The starting design is a 77-residue minibinder that lies against its target, a histidine kinase sequence from Betaproteobacteria, using its first strand and second helix.

Target: MRVLYIDDDRINSLLFVEACRFAGGVETETAASGAEAMEVVQRWRPDLLVVDLHLPDTNGYALLPALRAQLQAPTLPAFLCTADETALVAGPAQEAGFDGCWSKPVDLQSILAELARRSGHSGLDRN

Starting design: QPPEKLILEVRPDPEDPRRLHVRAPLTDPEGKGLDIDAWVDPEQFDELIAKVRDMPAPIRRLLRSVIRRLLEYLAEQ

Computed backbone of the complex, before any changes:
Amino acid sequence: MRVLYIDDDRINSLLFVEACRFAGGVETETAASGAEAMEVVQRWRPDLLVVDLHLPDTNGYALLPALRAQLQAPTLPAFLCTADETALVAGPAQEAGFDGCWSKPVDLQSILAELARRSGHSGLDRN
Amino acid sequence: QPPEKLILEVRPDPEDPRRLHVRAPLTDPEGKGLDIDAWVDPEQFDELIAKVRDMPAPIRRLLRSVIRRLLEYLAEQ
């Protein structure tokens, strides 16, 4: 399962990548901006997107439909990941086409369980 | 809803580029709260891992893996 994680914070990106590597069954790529994400998907086809709301050059609401159009995948699974209060962003996120919202700091158990469910892979208990 | 949450907040120390602030509200298997709130550099890594020794082994291994990787990243900067 390929996940593209889009967040301009390197600590957040490394935390996500390492958690996925530890859990297994998830291959990850990262992008620190909308422009970088658009470049990554030209050479690497993700199965799921995790998108930060606030990026240096765009926002997650605008980026998602652009990525789906570029990939020709109008229903590509996508989760918004934001420090903003999720009750306030849930409506706009659904309107933009997100399948869910995750608040920062993320619950790693919930995220890895969702990814495992979609890949058929077990969560944290790999070792 | 999962029976156990694993929320790990990690921030670089603005005053020491090799150090992390690690916050994690944890609960041991008996339901007792264990709140991690620590400043961690490579020399204090084993001390941090010792604080979570009562956590389930998968959680201890994940925390070790994530924190070690982040400290290595900071050391490479």

The binder's strand runs along the target's P105, D107 and L108, with backbone hydrogen bonds from binder L6, and continues past target L15 and I11. The binder's second helix, from R61 to Y73, covers a target helix running from R10 to F22. All structures and binding calls here are computed, and none has been checked by experiment. Each design is compared with its parent, the best design up to that point.

The first change is E4D, in a binder loop where E4 only grazes target Q109. The predicted call is no difference. D4 grazes Q109 too, and binder S65 picks up a hydrogen bond to target R21. Shortening an acid so loosely engaged probably costs little, and the parent stays.

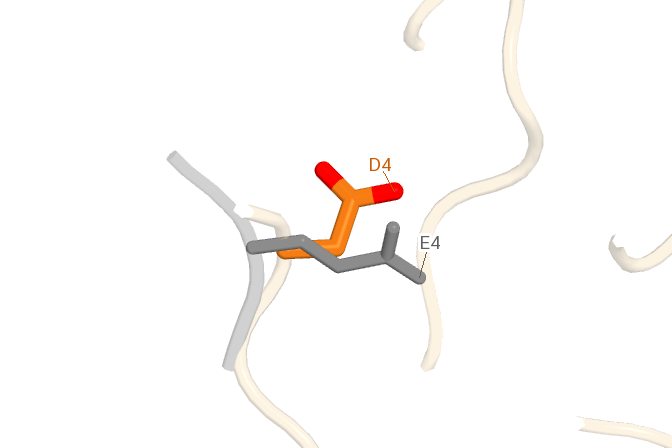
E4D, with no target residue near enough to draw; close-ups show the old side chain in gray, the new in orange and target residues in blue. In every panel, a dashed line is a polar contact in that particular model; the description keeps to bonds found in a majority of the models.

V66K changes a valine of the binder's second helix that rests on target L15 and E18. Modelled with the target, this design is seemingly a much weaker binder, and it is dropped. No reliable pose emerges, so its contacts cannot be read. Although lysine might pair with E18, pressing a long, charged side chain against L15 is probably too costly.

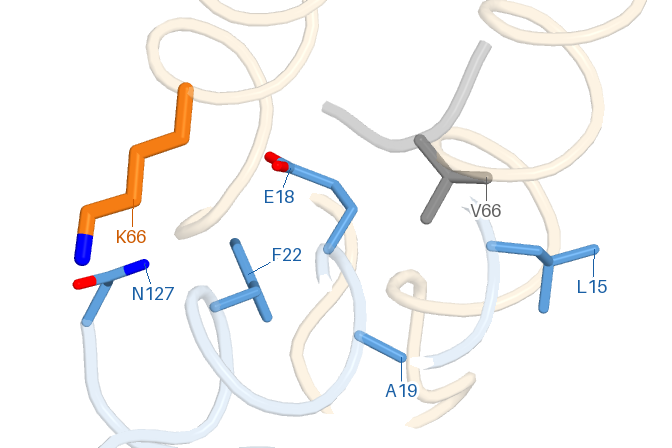
V66K laid onto the parent's pose, with target L15, E18, A19, F22 and N127.

L62H replaces the binder leucine that sits against target A19 and F22. The computed binding call is a loss. H62 touches E18 and F22, and the pose shifts. Binder V10, L20 and R69 make new contacts, but L6 loses its backbone hydrogen bonds to target D107 and L108, and P12 leaves target I11. A flat, polar ring seems to fit this hydrophobic patch poorly enough to unseat the strand. L62 stays.

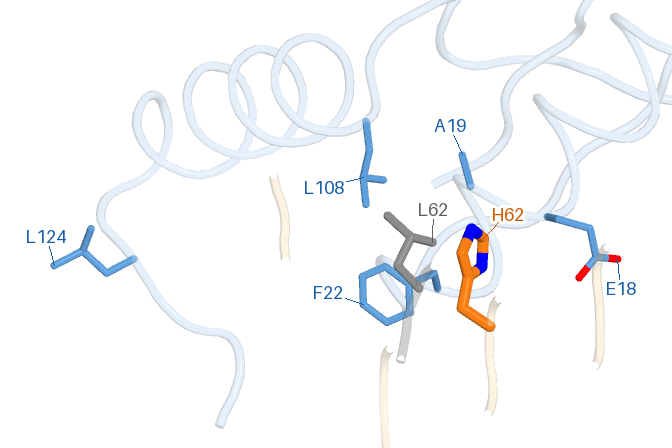
L62H, with target E18, A19, F22, L108 and L124.

R61K alters the neighbouring binder residue, which lies against target F22. The design shows unchanged predicted binding. K61 lies against F22 as well, suggesting that either long, basic side chain can cover the ring. The parent keeps R61.

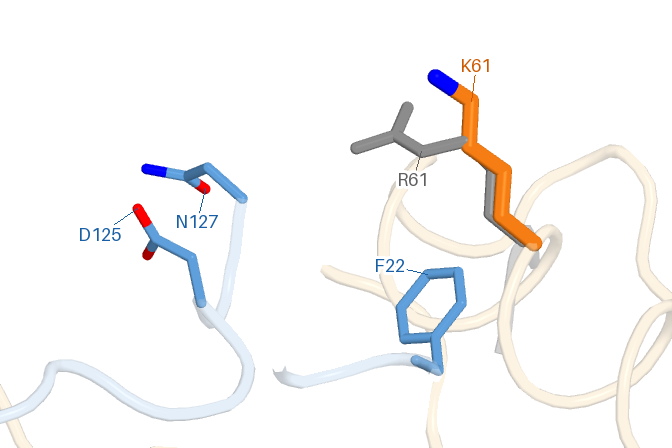
R61K, with target F22, D125 and N127.

Y73E changes the binder tyrosine that spans target R10, I11 and L14. The predicted call is far worse. E73 still touches R10 and L14 and forms a salt bridge with R10, but no longer reaches I11. The charge pair apparently cannot replace the broad nonpolar face of the ring, and the change is discarded.

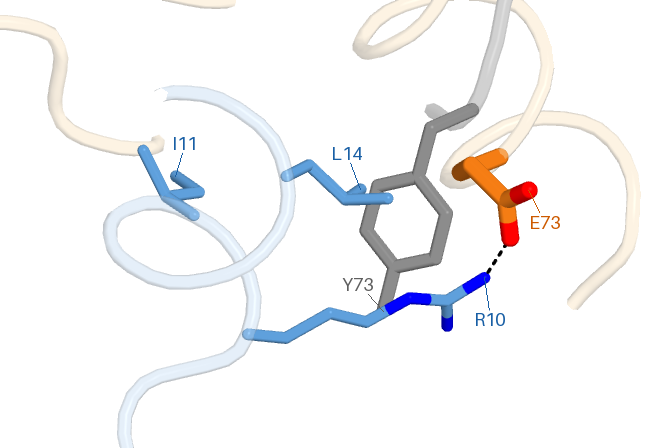
Y73E, with target R10, I11 and L14.

L70M is one turn back along the binder helix, where leucine nestles against target I11 and L14. In the modelled complex, this design appears to bind more weakly. M70 keeps both contacts and adds target L15, while binder S65 hydrogen bonds to target R21. The contacts do not account for the decline, though methionine's flexibility may make it costlier to hold in place. L70 stays.

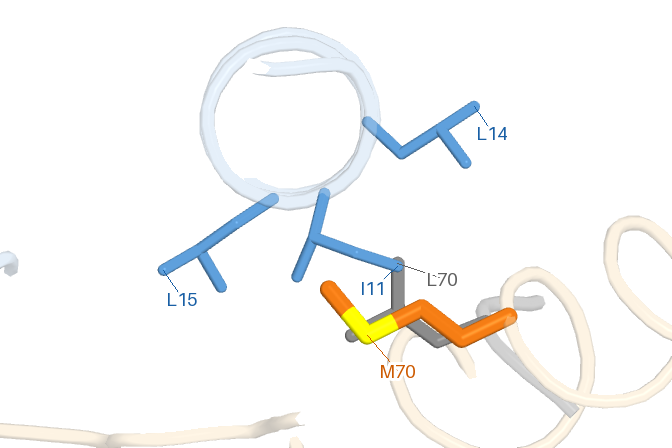
L70M, with target I11, L14 and L15.

R69L replaces a binder arginine that lies along target E18. The computed call on binding is a loss. L69 still touches E18, and binder E76 gains a salt bridge with target R10, but binder L62 loses target A19 and L70 loses target L14. Leucine offers no charge to complement the glutamate, and the packing on either side seems to loosen. The parent is unchanged.

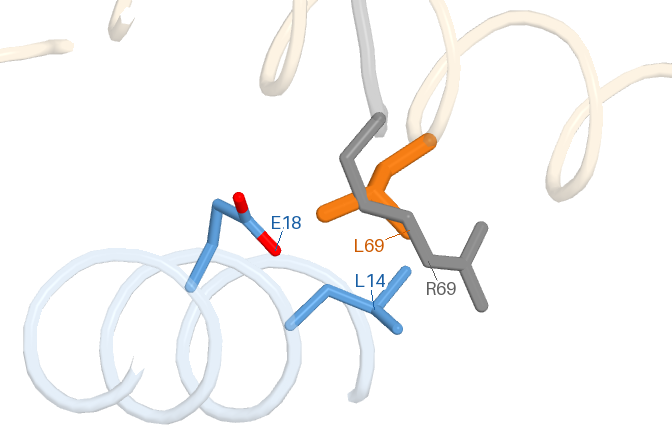
R69L, with target L14 and E18.

L70I returns to the binder leucine on target I11 and L14. The design shows reduced predicted binding and is set aside. I70 touches the same residues, so the explanation may lie in shape: isoleucine branches closer to the backbone and suits a helix less well. Together with L70M, this suggests that hydrophobicity alone is not enough here.

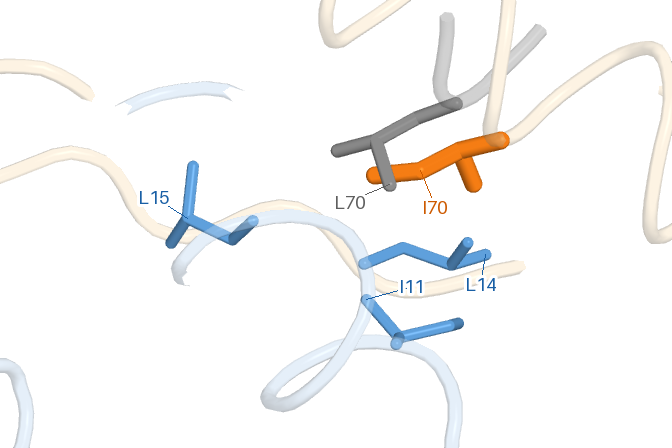
L70I, with target I11, L14 and L15.

L74E changes a leucine of the binder's second helix that has no consistent contact with the target. The predicted call is far worse. E74 forms a salt bridge with target R10, and binder R69 forms one with target E18, so the contacts give no reason for the drop. One possibility is that L74 supports the binder's own hydrophobic packing, which a charge would disturb. The leucine is kept.

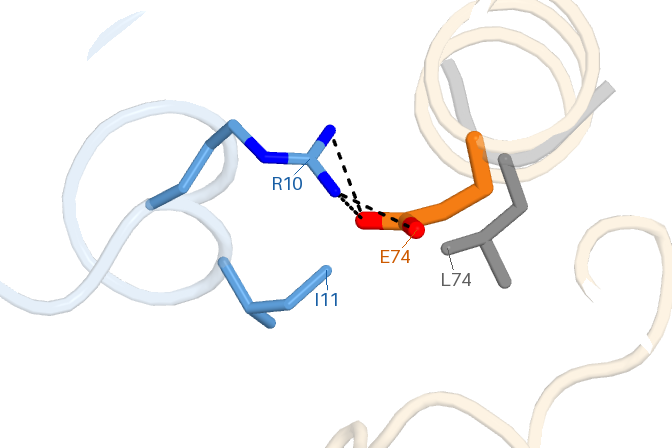
L74E, with target R10 and I11.

P12Y alters the binder's first strand where proline rests on target I11. The modelled design is seemingly a weaker binder. Despite its size, Y12 finds no lasting contact with the target. The compact proline ring probably fits beside I11 where tyrosine cannot, and it may also help set the backbone's course. P12 stays.

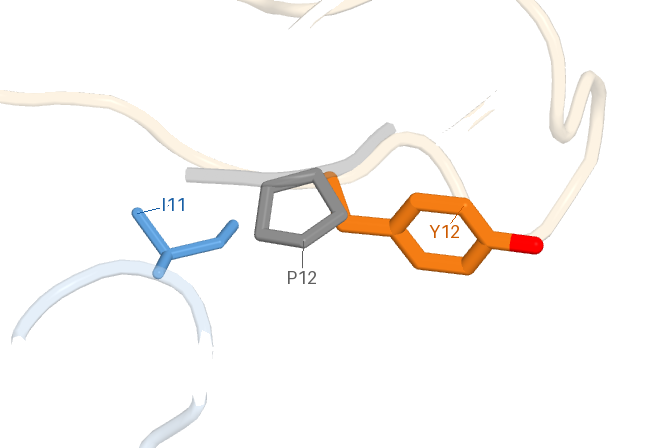
P12Y, with target I11.

L6M changes the binder residue whose backbone hydrogen bonds to target D107 and L108, and which also leans on L108. The computed binding call is a loss. M6 preserves all of these interactions, leaving the result unexplained, although branched leucine may fill the space more snugly. The change is not kept.

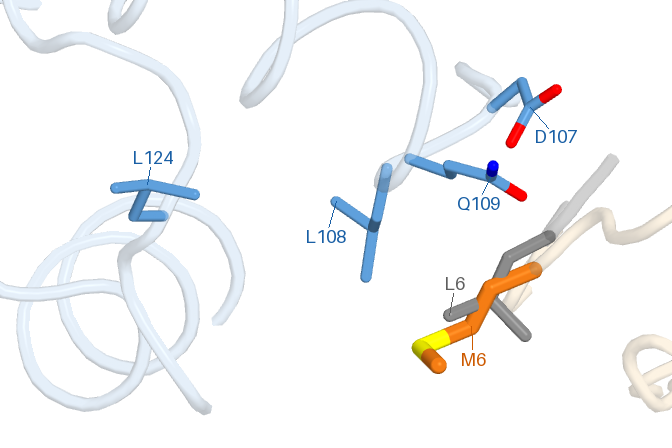
L6M, with target D107, L108, Q109 and L124.

P2V is in the loop at the binder's N-terminus, where proline makes no regular contact with the target. Predicted binding is essentially unchanged. V2 just brushes target Q109, probably too lightly to matter, and the parent stays.

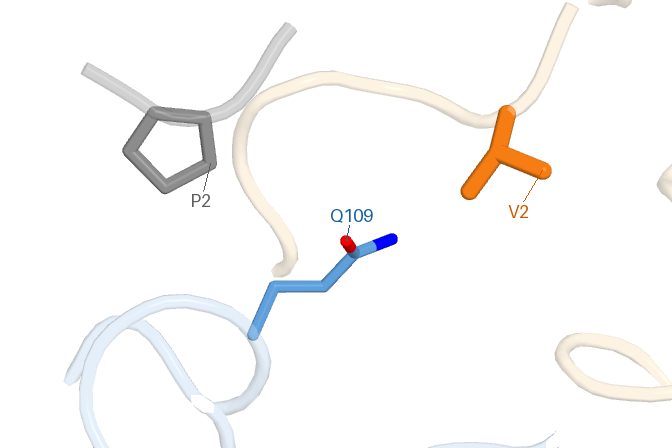
P2V, with the parent laid onto the new pose and target Q109 shown.

Y73L puts an aliphatic side chain in place of the binder tyrosine on target R10, I11 and L14. The predicted call is far worse. L73 touches only L14. Elsewhere, binder S65 gains contact with target F22 and L62 loses target A19. Leucine is hydrophobic but seems too small to span the patch that the ring covers, so Y73 remains.

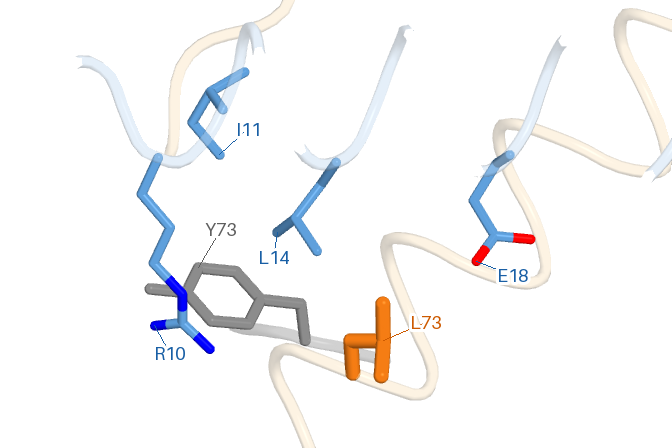
Y73L, with target R10, I11, L14 and E18.

L62S puts a small, polar residue where the binder's leucine meets target A19 and F22. Modelled in the complex, the design looks like a much weaker binder and is dropped. The prediction settles on no dependable pose. Serine presumably leaves the patch uncovered, and with L62H this points to a need for nonpolar bulk against F22.

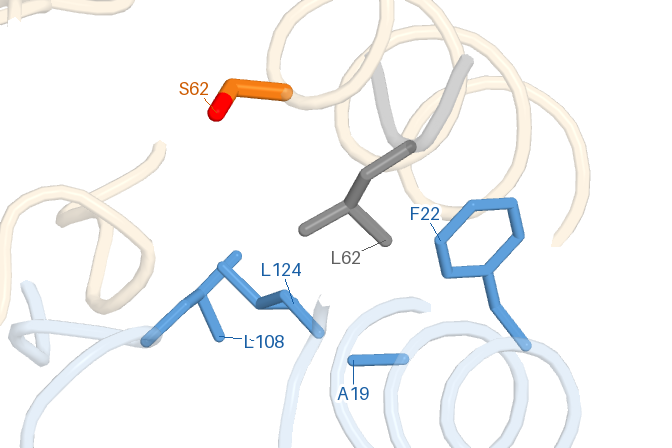
L62S laid onto the parent's pose, with target A19, F22, L108 and L124.

V66I adds a carbon to the binder valine on target L15 and E18. The computed binding call is a gain, and this design becomes the parent. I66 touches the same residues, and binder S65 hydrogen bonds to target R21. That bond also appears with E4D and L70M, neither of which improves the prediction, so it is unlikely to be the whole reason. More plausibly, isoleucine fills the space beside L15 more fully while staying nonpolar, unlike lysine.

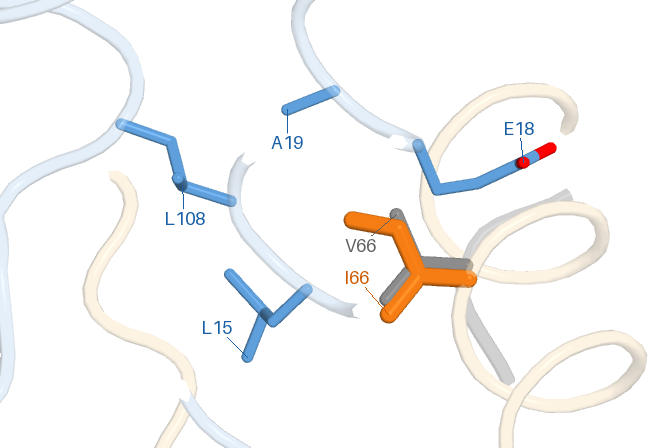
V66I, with target L15, E18, A19 and L108.

P58Y, made on the parent carrying V66I, replaces a proline of the binder's second helix that only skims target F22 and L124. The design shows improved predicted binding and becomes the parent, with both changes carried forward. Y58 lies against L124 and R126 in the target's C-terminal tail. Binder E4 now touches target Q109 and forms a salt bridge with R126, while binder K5 and L6 lose their packing against target D107 and L108. The ring probably extends the interface by giving a leucine and an arginine a broad surface to rest on.

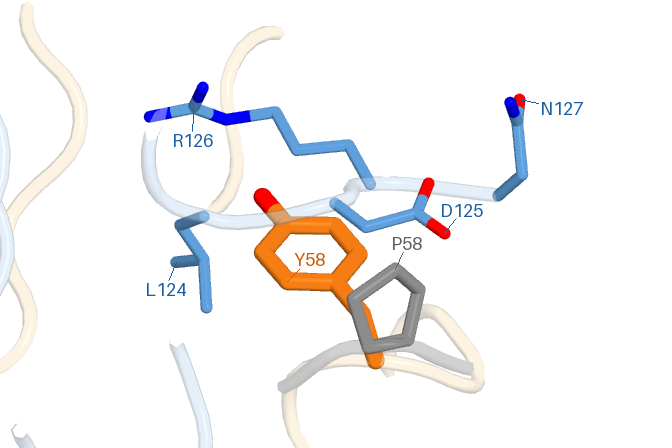
P58Y, with target L124, D125, R126 and N127.

Y73D, made on the parent carrying V66I and P58Y, changes the binder tyrosine over target R10, I11 and L14. The predicted call is far worse, and the parent stays. D73 touches R10 and L14 and forms a salt bridge with R10, but loses I11. Binder K5 and L6 regain their packing on target D107 and L108, and E4 leaves target Q109. Glutamate, leucine and aspartate at position 73 all lose I11, which suggests that the tyrosine's reach across the whole patch is what counts.

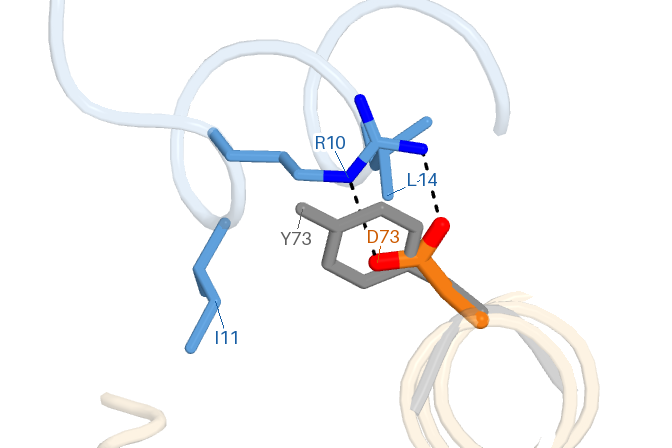
Y73D, with target R10, I11 and L14.

The best design overall carries V66I and P58Y. It is predicted to bind far better than the starting design, and its interface is modelled with confidence.

Final design: QPPEKLILEVRPDPEDPRRLHVRAPLTDPEGKGLDIDAWVDPEQFDELIAKVRDMPAYIRRLLRSIIRRLLEYLAEQ

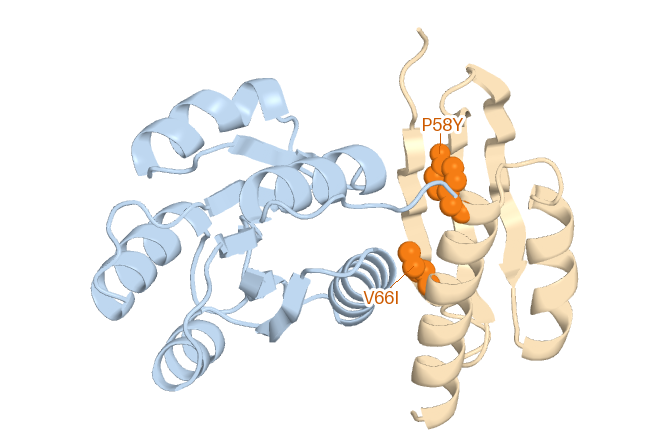
The final complex, with the target in pale blue, the binder in pale orange, and the side chains changed by V66I and P58Y as orange spheres.

For this target, the predictions favor a binder helix with closely fitted hydrophobic side chains along the stretch from target R10 to F22. That means tyrosine at binder position 73 across target R10, I11 and L14, leucine at 70 on I11 and L14, isoleucine at 66 on L15, E18 and A19, and leucine at 62 on F22. A tyrosine at 58 extends the contact to target L124 and R126. Polar binder residues complete this face: S65 hydrogen bonds to target E18 and R21, R69 lies along E18, and arginine or lysine at 61 covers F22.

On the binder's strand, the predictions favor leucine at 6, with its backbone hydrogen bonded to target D107 and L108, and proline at 12 against target I11. Loop positions 2 and 4 tolerate the modest changes tried, though E4 is tested only before it pairs with target R126.

The predictions disfavor polar or charged replacements at binder positions 62, 66 and 74, smaller side chains at 73, and leucine in place of R69. Even conservative swaps of L6 and L70 lower predicted binding. Trading a hydrophobic or aromatic residue for a salt bridge to target R10 is also best avoided, since every design that does so is predicted to bind far worse.